# Side-chain replacements in a minibinder against a bacterial phosphatase

A leucine, the last of three in a row, sits in a loop at the binding site of the target, a protein-tyrosine-phosphatase from Zetaproteobacteria. Nearby helices add acidic and basic side chains to the site.

Target sequence: MFMPTPIMMVCAGNICRSPFAEFYMRKALAEKGIEGEVFSRGLLLMPGKRVPEKGLKVALEFGVDMSTHMSQALLAPDMDRAALVLVMEPDQRQHLMKKRPEHLGKVMLLSQPCGGKVVDDPMGRSEETFRRVYGEIATCVDAWVKRF

Starting minibinder, 93 residues: EEYEVTVRLGDKVLRRRMSPEQFAALLRFLEGKSAEVEVRDNSGAMLAQIRAAEDEDELDFLERQVRKEVRGREREEFLREIERQRERLRRRQ

Structure prediction before any mutation:
């Protein structure tokens, strides 16, 4: 089985969740010798934001260095280019379905292979919350990569 | 306040400074087109997104995301603009 590529990770700000999903999946793919492109975007036009210090610190516990990440907004060419779009929450999927109905077939929850649970936003929350959320993302990403 | 906006539409590139109202109009025009839009990092990009919203469902979505993801003065600024846009849409009906 081969990886759909590119995979686009999507959350609201592209600040905390989708960058971790991107960097973690890229790491997991490399570890298994699987070729493919992963990138990430946000549904809010809030470009140029860095991952918060708590997120950077906790991500290192998972072997992931996001220090170079800068948030980027999702634009139409991103939807055209992506083969698979993975979102964190059902209402984010519903929003994309409404705005981009031509791409409905490629938009799924990141947590689909893990029971479809919402991946909560850790922004402004404790290190423990970041650790829980990043652990959930890592589990879901591993489940996707296992299927490739 | 004005934003530095770069729009890529196929081979054509537009770079110009524009007001929030002008940017919102641009975003509405580009809806459904294959275009790349880049705005320099500031609150103006988010304000333009809010002003480009064409129905209350979209504004409700933006509000939920802003309440979760944005803190401090930016949060209050975006929530105020969401309410202003909601009022504009209701007046058009």
């Amino acid at each position: 089985m081969f990886m759909p590529t590119p995979i686009m990770m999507v959350c609201a700000g592209n600040i905390c969740r989708s960058p971790f999903a991107e960097f973690y999946m890229r790491k997991a793919l490399a570890e298994k010798g699987i070729e493919g492109e992963v990138f990430s975007r946000g549904l809010l036009l809030m470009p140029g934001k860095r991952v918060p210090e708590k997120g950077l610190k906790v991500a290192l516990e998972f072997g992931v260095d996001m220090s170079t990440h800068m948030s980027q907004a999702l634009l139409a060419p991103d939807m055209d280019r992506a083969a698979l779009v993975l979102v964190m929450e059902p209402d984010q999927r519903q929003h994309l379905m409404k705005k981009r109905p031509e791409h409905l077939g490629k938009v799924m929850l990141l947590s689909q292979p893990c029971g479809g649970k919402v991946v909560d936003d850790p922004m402004g929350r404790s290190e423990e919350t970041f650790r829980r959320v990043y652990g959930e993302i890592a589990t879901c990403v591993d489940a996707w990569v296992k299927r490739f | 306040e004005e934003y530095e906006v770069t729009v890529r539409l196929g081979d054509k590139v537009l770079r110009r400074r524009m007001s929030p109202e002008q940017f919102a109009a641009l975003l509405r025009f580009l809806e459904g087109k294959s275009a790349e839009v880049e705005v320099r990092d500031n609150s103006g990009a988010m304000l333009a997104q809010i002003r480009a919203a064409e129905d209350e469902d979209e504004l409700d979505f933006l509000e939920r995301q802003v309440r979760k993801e944005v803190r401090g003065r930016e949060r209050e600024e975006f929530l105020r603009e969401i309410e202003r846009q909601r009022e504009r849409l209701r007046r058009r009906q």

All structures and changes in binding described here are computational predictions, not experimental observations. Each trial modifies the running best, initially the starting design. Residues belong to the binder unless identified as the target's.

## Trial 1: E31M, A35Y and K68R

Loop residue E31 forms a salt bridge with target K99, A35 grazes target L75 to P77, and K68 in helix 3 pairs with target E89. Together, the replacements are predicted to diminish binding and are dropped.

Y35 rests on target L75 and R68 bridges target E89 and D91, but M31 loses its salt bridge. That loss may outweigh the gains, though the effects cannot be separated.

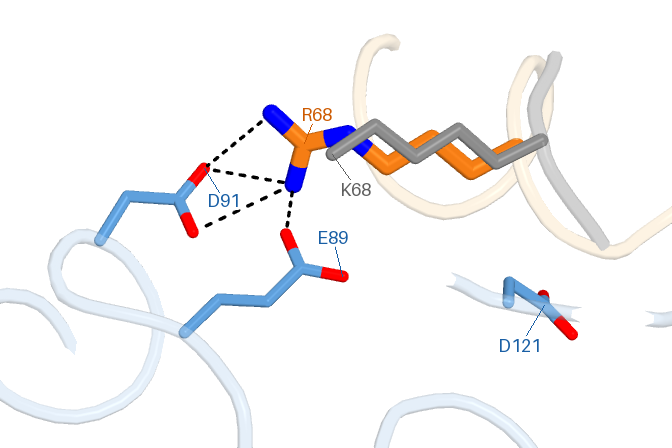
K68R near target E89, D91 and D121, with the old side chain gray, the new one orange and target residues blue. Each close-up shows one of several predicted models, with close polar atoms joined by dashes; the discussion ignores those that don't recur across predictions.

## Trial 2: N42S

N42, in helix 2, has no lasting contact with the target. Predicted binding is about the same with serine, so the starting design stays. S42 also makes no steady contact, which probably explains the result.

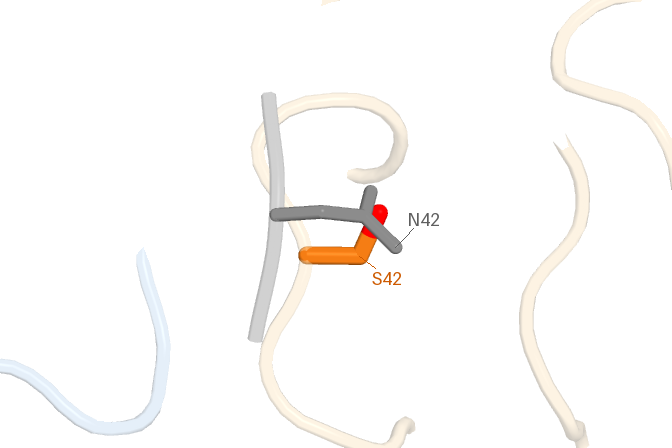
N42S, with no target residue near enough to draw.

## Trial 3: D57E

D57, in helix 3, forms a salt bridge with target K98. The replacement leaves predicted binding essentially unchanged and is not kept. The longer glutamate lies against the lysine and preserves the bridge, suggesting that either acid serves.

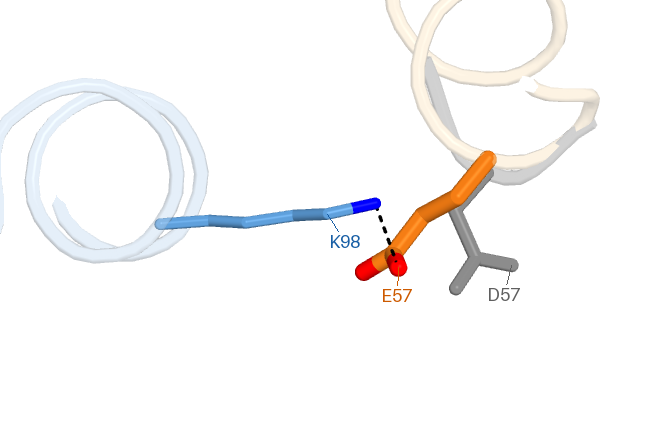
D57E beside target K98.

## Trial 4: R16K, V37Y and E54R

V37, in strand 3, only brushes target L75, while R16 in strand 2 and loop residue E54 make no steady target contact. The combination is predicted to boost binding and becomes the running best.

Y37 packs against target L45 and L75, whereas K16 and R54 stay off the interface. Covering two leucines with an aromatic ring is a plausible source of the gain, but no variant isolates it.

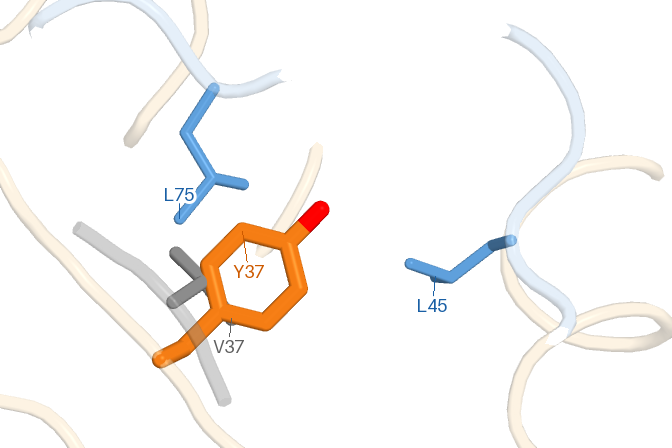
V37Y with target L45 and L75.

## Trial 5: E74L

E74, in helix 4, pairs with target K49. Leucine here is predicted to diminish binding, and glutamate stays. L74 has no stable target contact, so the likely cost is the lost salt bridge.

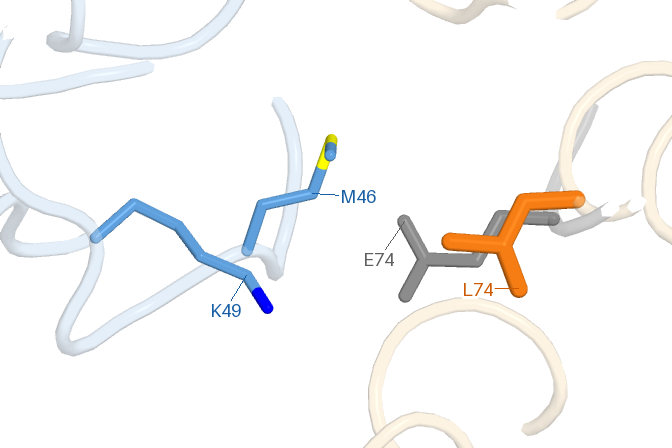
E74L near target M46 and K49.

## Trial 6: S34K

In the running best, loop residue S34 lightly touches target P77 and D80. Predicted binding holds roughly level, and serine is retained. K34 gains a salt bridge with target D80, but the cost of ordering and desolvating a flexible lysine may cancel the benefit.

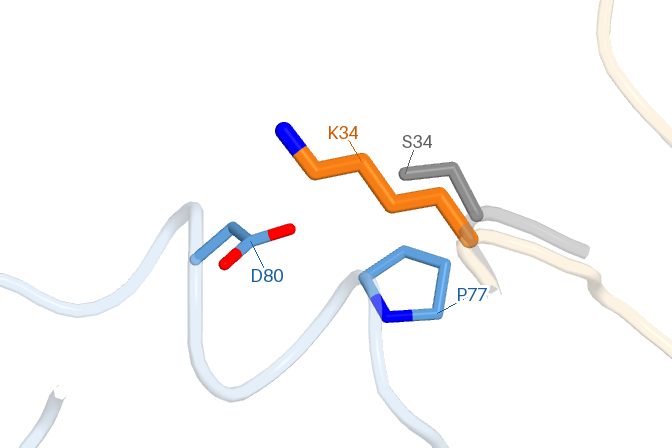
S34K with target P77 and D80.

## Trial 7: Q49L

Q49, in helix 2, hydrogen-bonds to the backbone of target L43 and L45 and lies against target L44 and L45. The replacement is predicted to diminish binding and is discarded.

L49 preserves the packing, and binder M46 gains packing with target L45, but a leucine side chain cannot form hydrogen bonds. This hydrophobic loop apparently needs a polar partner for its backbone.

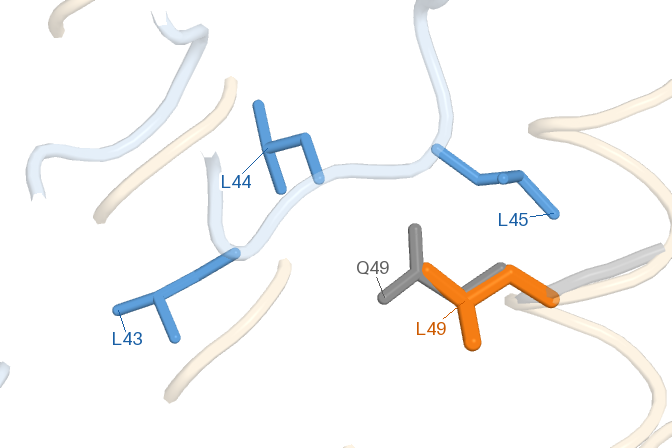
Q49L beside target L43, L44 and L45.

## Trial 8: Y37L

Y37 spans target L45 and L75. Leucine makes little difference to predicted binding, so tyrosine remains. L37 packs against target L75 alone, suggesting that a sizeable hydrophobic side chain reaching that residue is enough.

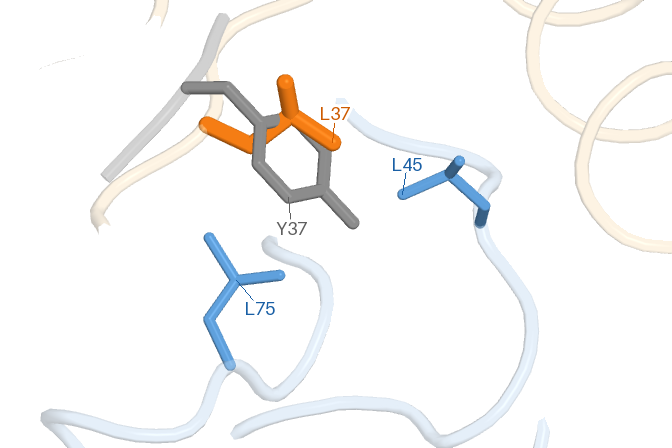
Y37L with target L45 and L75.

## Trial 9: R64E

R64, in helix 3, forms a salt bridge with target D91. Reversing its charge is predicted to diminish binding, and arginine stays.

E64 places one acid beside another, which probably causes repulsion even though K68 now pairs with target D91. D55 also loses its bridge to target K98, and F61 its packing against target D91.

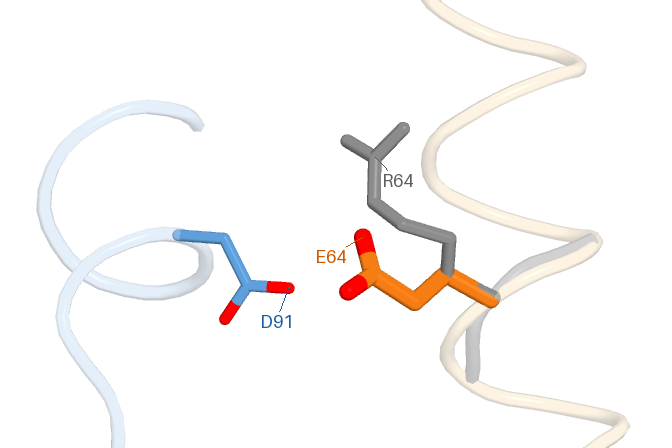
R64E beside target D91.

## Trial 10: N42S

In the current running best, N42 touches target P47 and hydrogen-bonds to its backbone. This time serine is predicted to boost binding, and it is carried forward.

S42 gives up that hydrogen bond and sits against target M46 and P47, so the smaller side chain may fit the loop better. The contrast with trial 2 suggests that its effect depends on the rest of the binder.

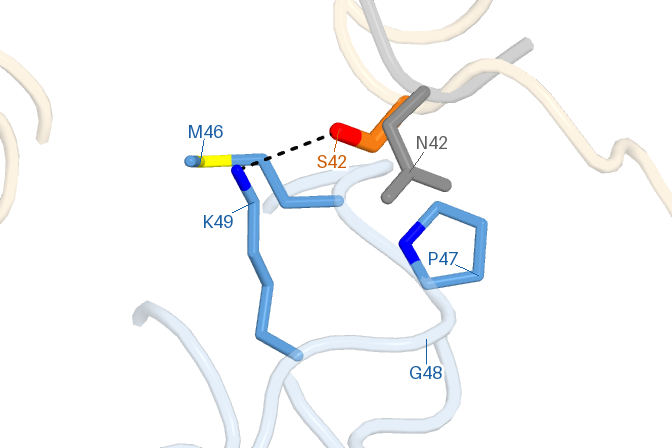
N42S with target M46, P47, G48 and K49.

## Trial 11: Y3F

Y3, in strand 1, makes no persistent target contact. Removing its hydroxyl is predicted to boost binding, giving a new running best.

F3 is also off the interface. Elsewhere, E69 gains contact with target L44, while S42 loses target P47 and F78 loses target M46. These shifts do not clearly explain the gain.

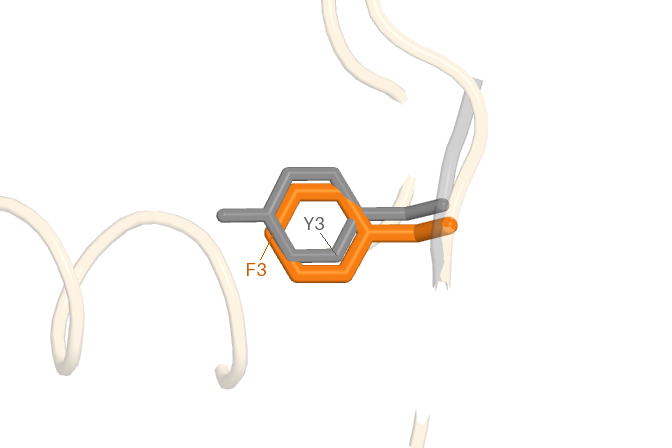
Y3F, with no target residue within drawing range.

## Trial 12: D57E

D57 still pairs with target K98. Glutamate again has no appreciable effect on predicted binding and is set aside. E57 keeps the bridge and adds packing against the lysine, while S42 trades a hydrogen bond to target K49 for contact with target P47. Extra length at position 57 seems to offer little.

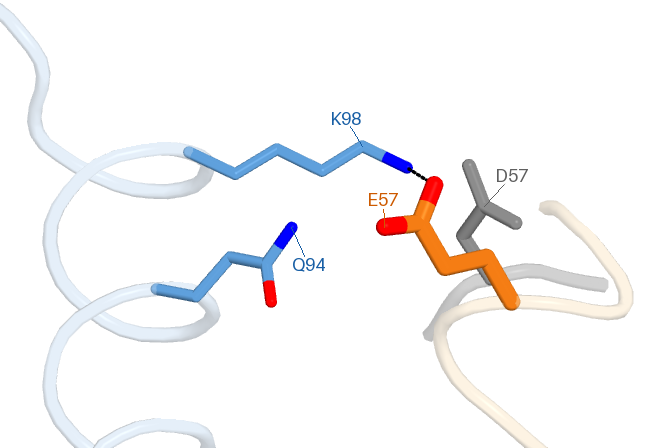
D57E near target Q94 and K98.

## Trial 13: L27V

L27, in helix 1, rests against target L45. Valine is predicted to diminish binding sharply and is rejected.

V27 no longer holds contact with the target, and E69 loses its contact with target L44. The shorter side chain probably leaves a gap beside target L45, and its β-branching may also suit the helix poorly.

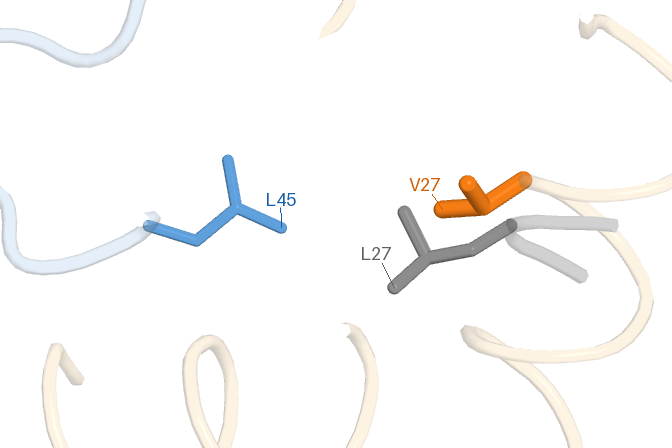
L27V beside target L45.

## Trial 14: Y37K

Y37 covers target L45 and L75. With lysine, predicted binding diminishes greatly, so the running best stands. K37 merely grazes target L75. Since leucine is tolerated here, the likely problem is lost hydrophobic packing combined with a charge beside nonpolar residues.

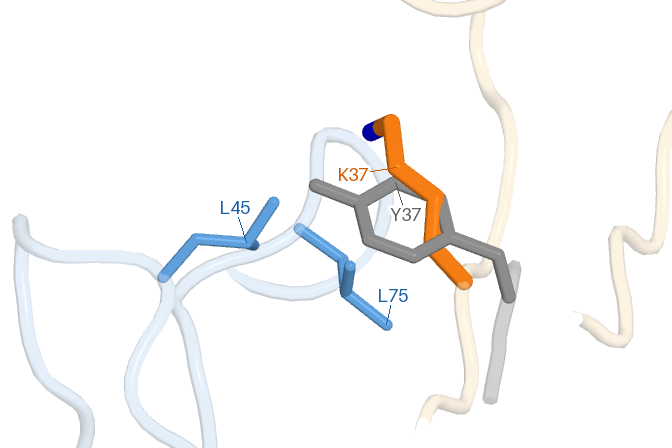
Y37K with target L45 and L75.

## Trial 15: S34K

S34 makes only glancing contact with target A76, P77 and D80. Lysine is again predicted to leave binding much as it is, and is not adopted.

K34 packs and forms a salt bridge with target D80. Losses elsewhere may offset this: S42 gives up its hydrogen bond to target K49, and E69 its contact with target A12.

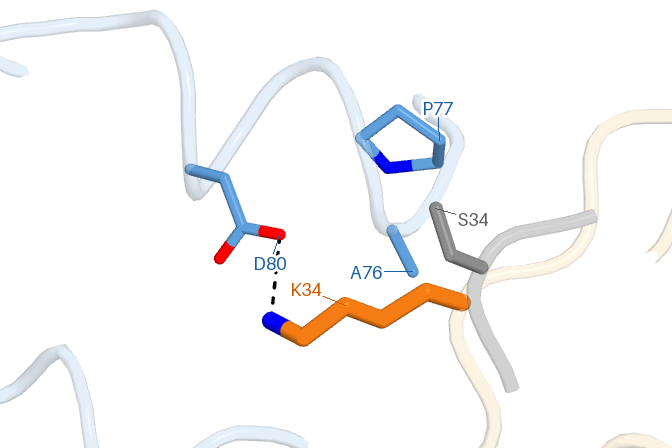
S34K near target A76, P77 and D80.

## Trial 16: F23L, A45M and D55Q

F23 in helix 1 and A45 in helix 2 both touch target L45, while loop residue D55 pairs with target K98. The set is predicted to diminish binding substantially and is dropped.

M45 reaches target L45 and P47, but L23 and Q55 lose their target contacts. Y37 also parts from target L45, and S42 loses its hydrogen bond to target K49. Disturbed packing and the missing salt bridge may both contribute, and no single replacement can be blamed.

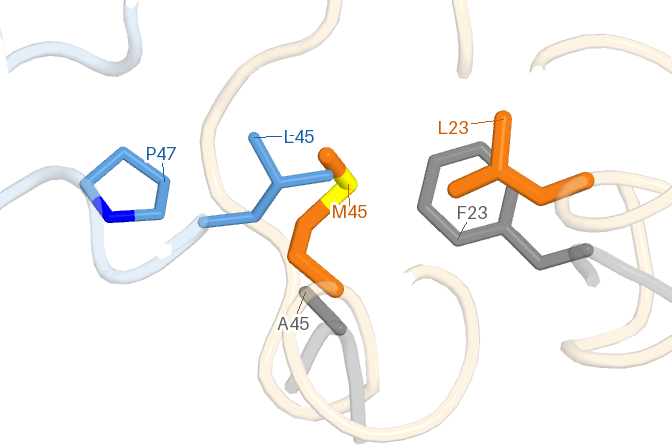
A45M and F23L with target L45 and P47.

## The resulting design

The overall best design comes from trial 11 and carries Y3F, R16K, V37Y, N42S and E54R. Together these are predicted to boost binding greatly over the start, and the interface is modelled with confidence.

Final sequence: EEFEVTVRLGDKVLRKRMSPEQFAALLRFLEGKSAEYEVRDSSGAMLAQIRAARDEDELDFLERQVRKEVRGREREEFLREIERQRERLRRRQ

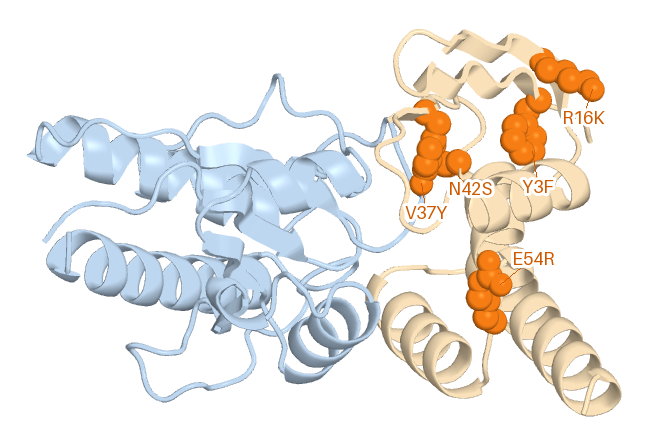
The final complex, with the target pale blue, the binder pale orange and side chains that differ from the start as orange spheres.

## What this target wants from a binder

The predictions favor a hydrophobic enclosure for target L45, built from F23, L27, Y37 and A45. Position 27 prefers leucine to valine, and position 37 accepts tyrosine or leucine against target L75. The target loop's backbone takes hydrogen bonds from the Q49 side chain and the backbone of binder M46. A small polar serine at 42 suits the final design.

Around this core, the models favor complementary charges: acids at 31, 55, 57 and 58 facing target K98 and K99, and bases at 64 and 68 facing target D91 and E89. F61 and Q65 add packing and, for Q65, hydrogen bonds, although neither is varied.

The predictions argue against shortening L27, placing lysine at 37, removing the amide at 49, putting an acid at 64, or exchanging a salt bridge for a hydrophobic residue with no partner. An added salt bridge to target D80 brings no clear predicted benefit.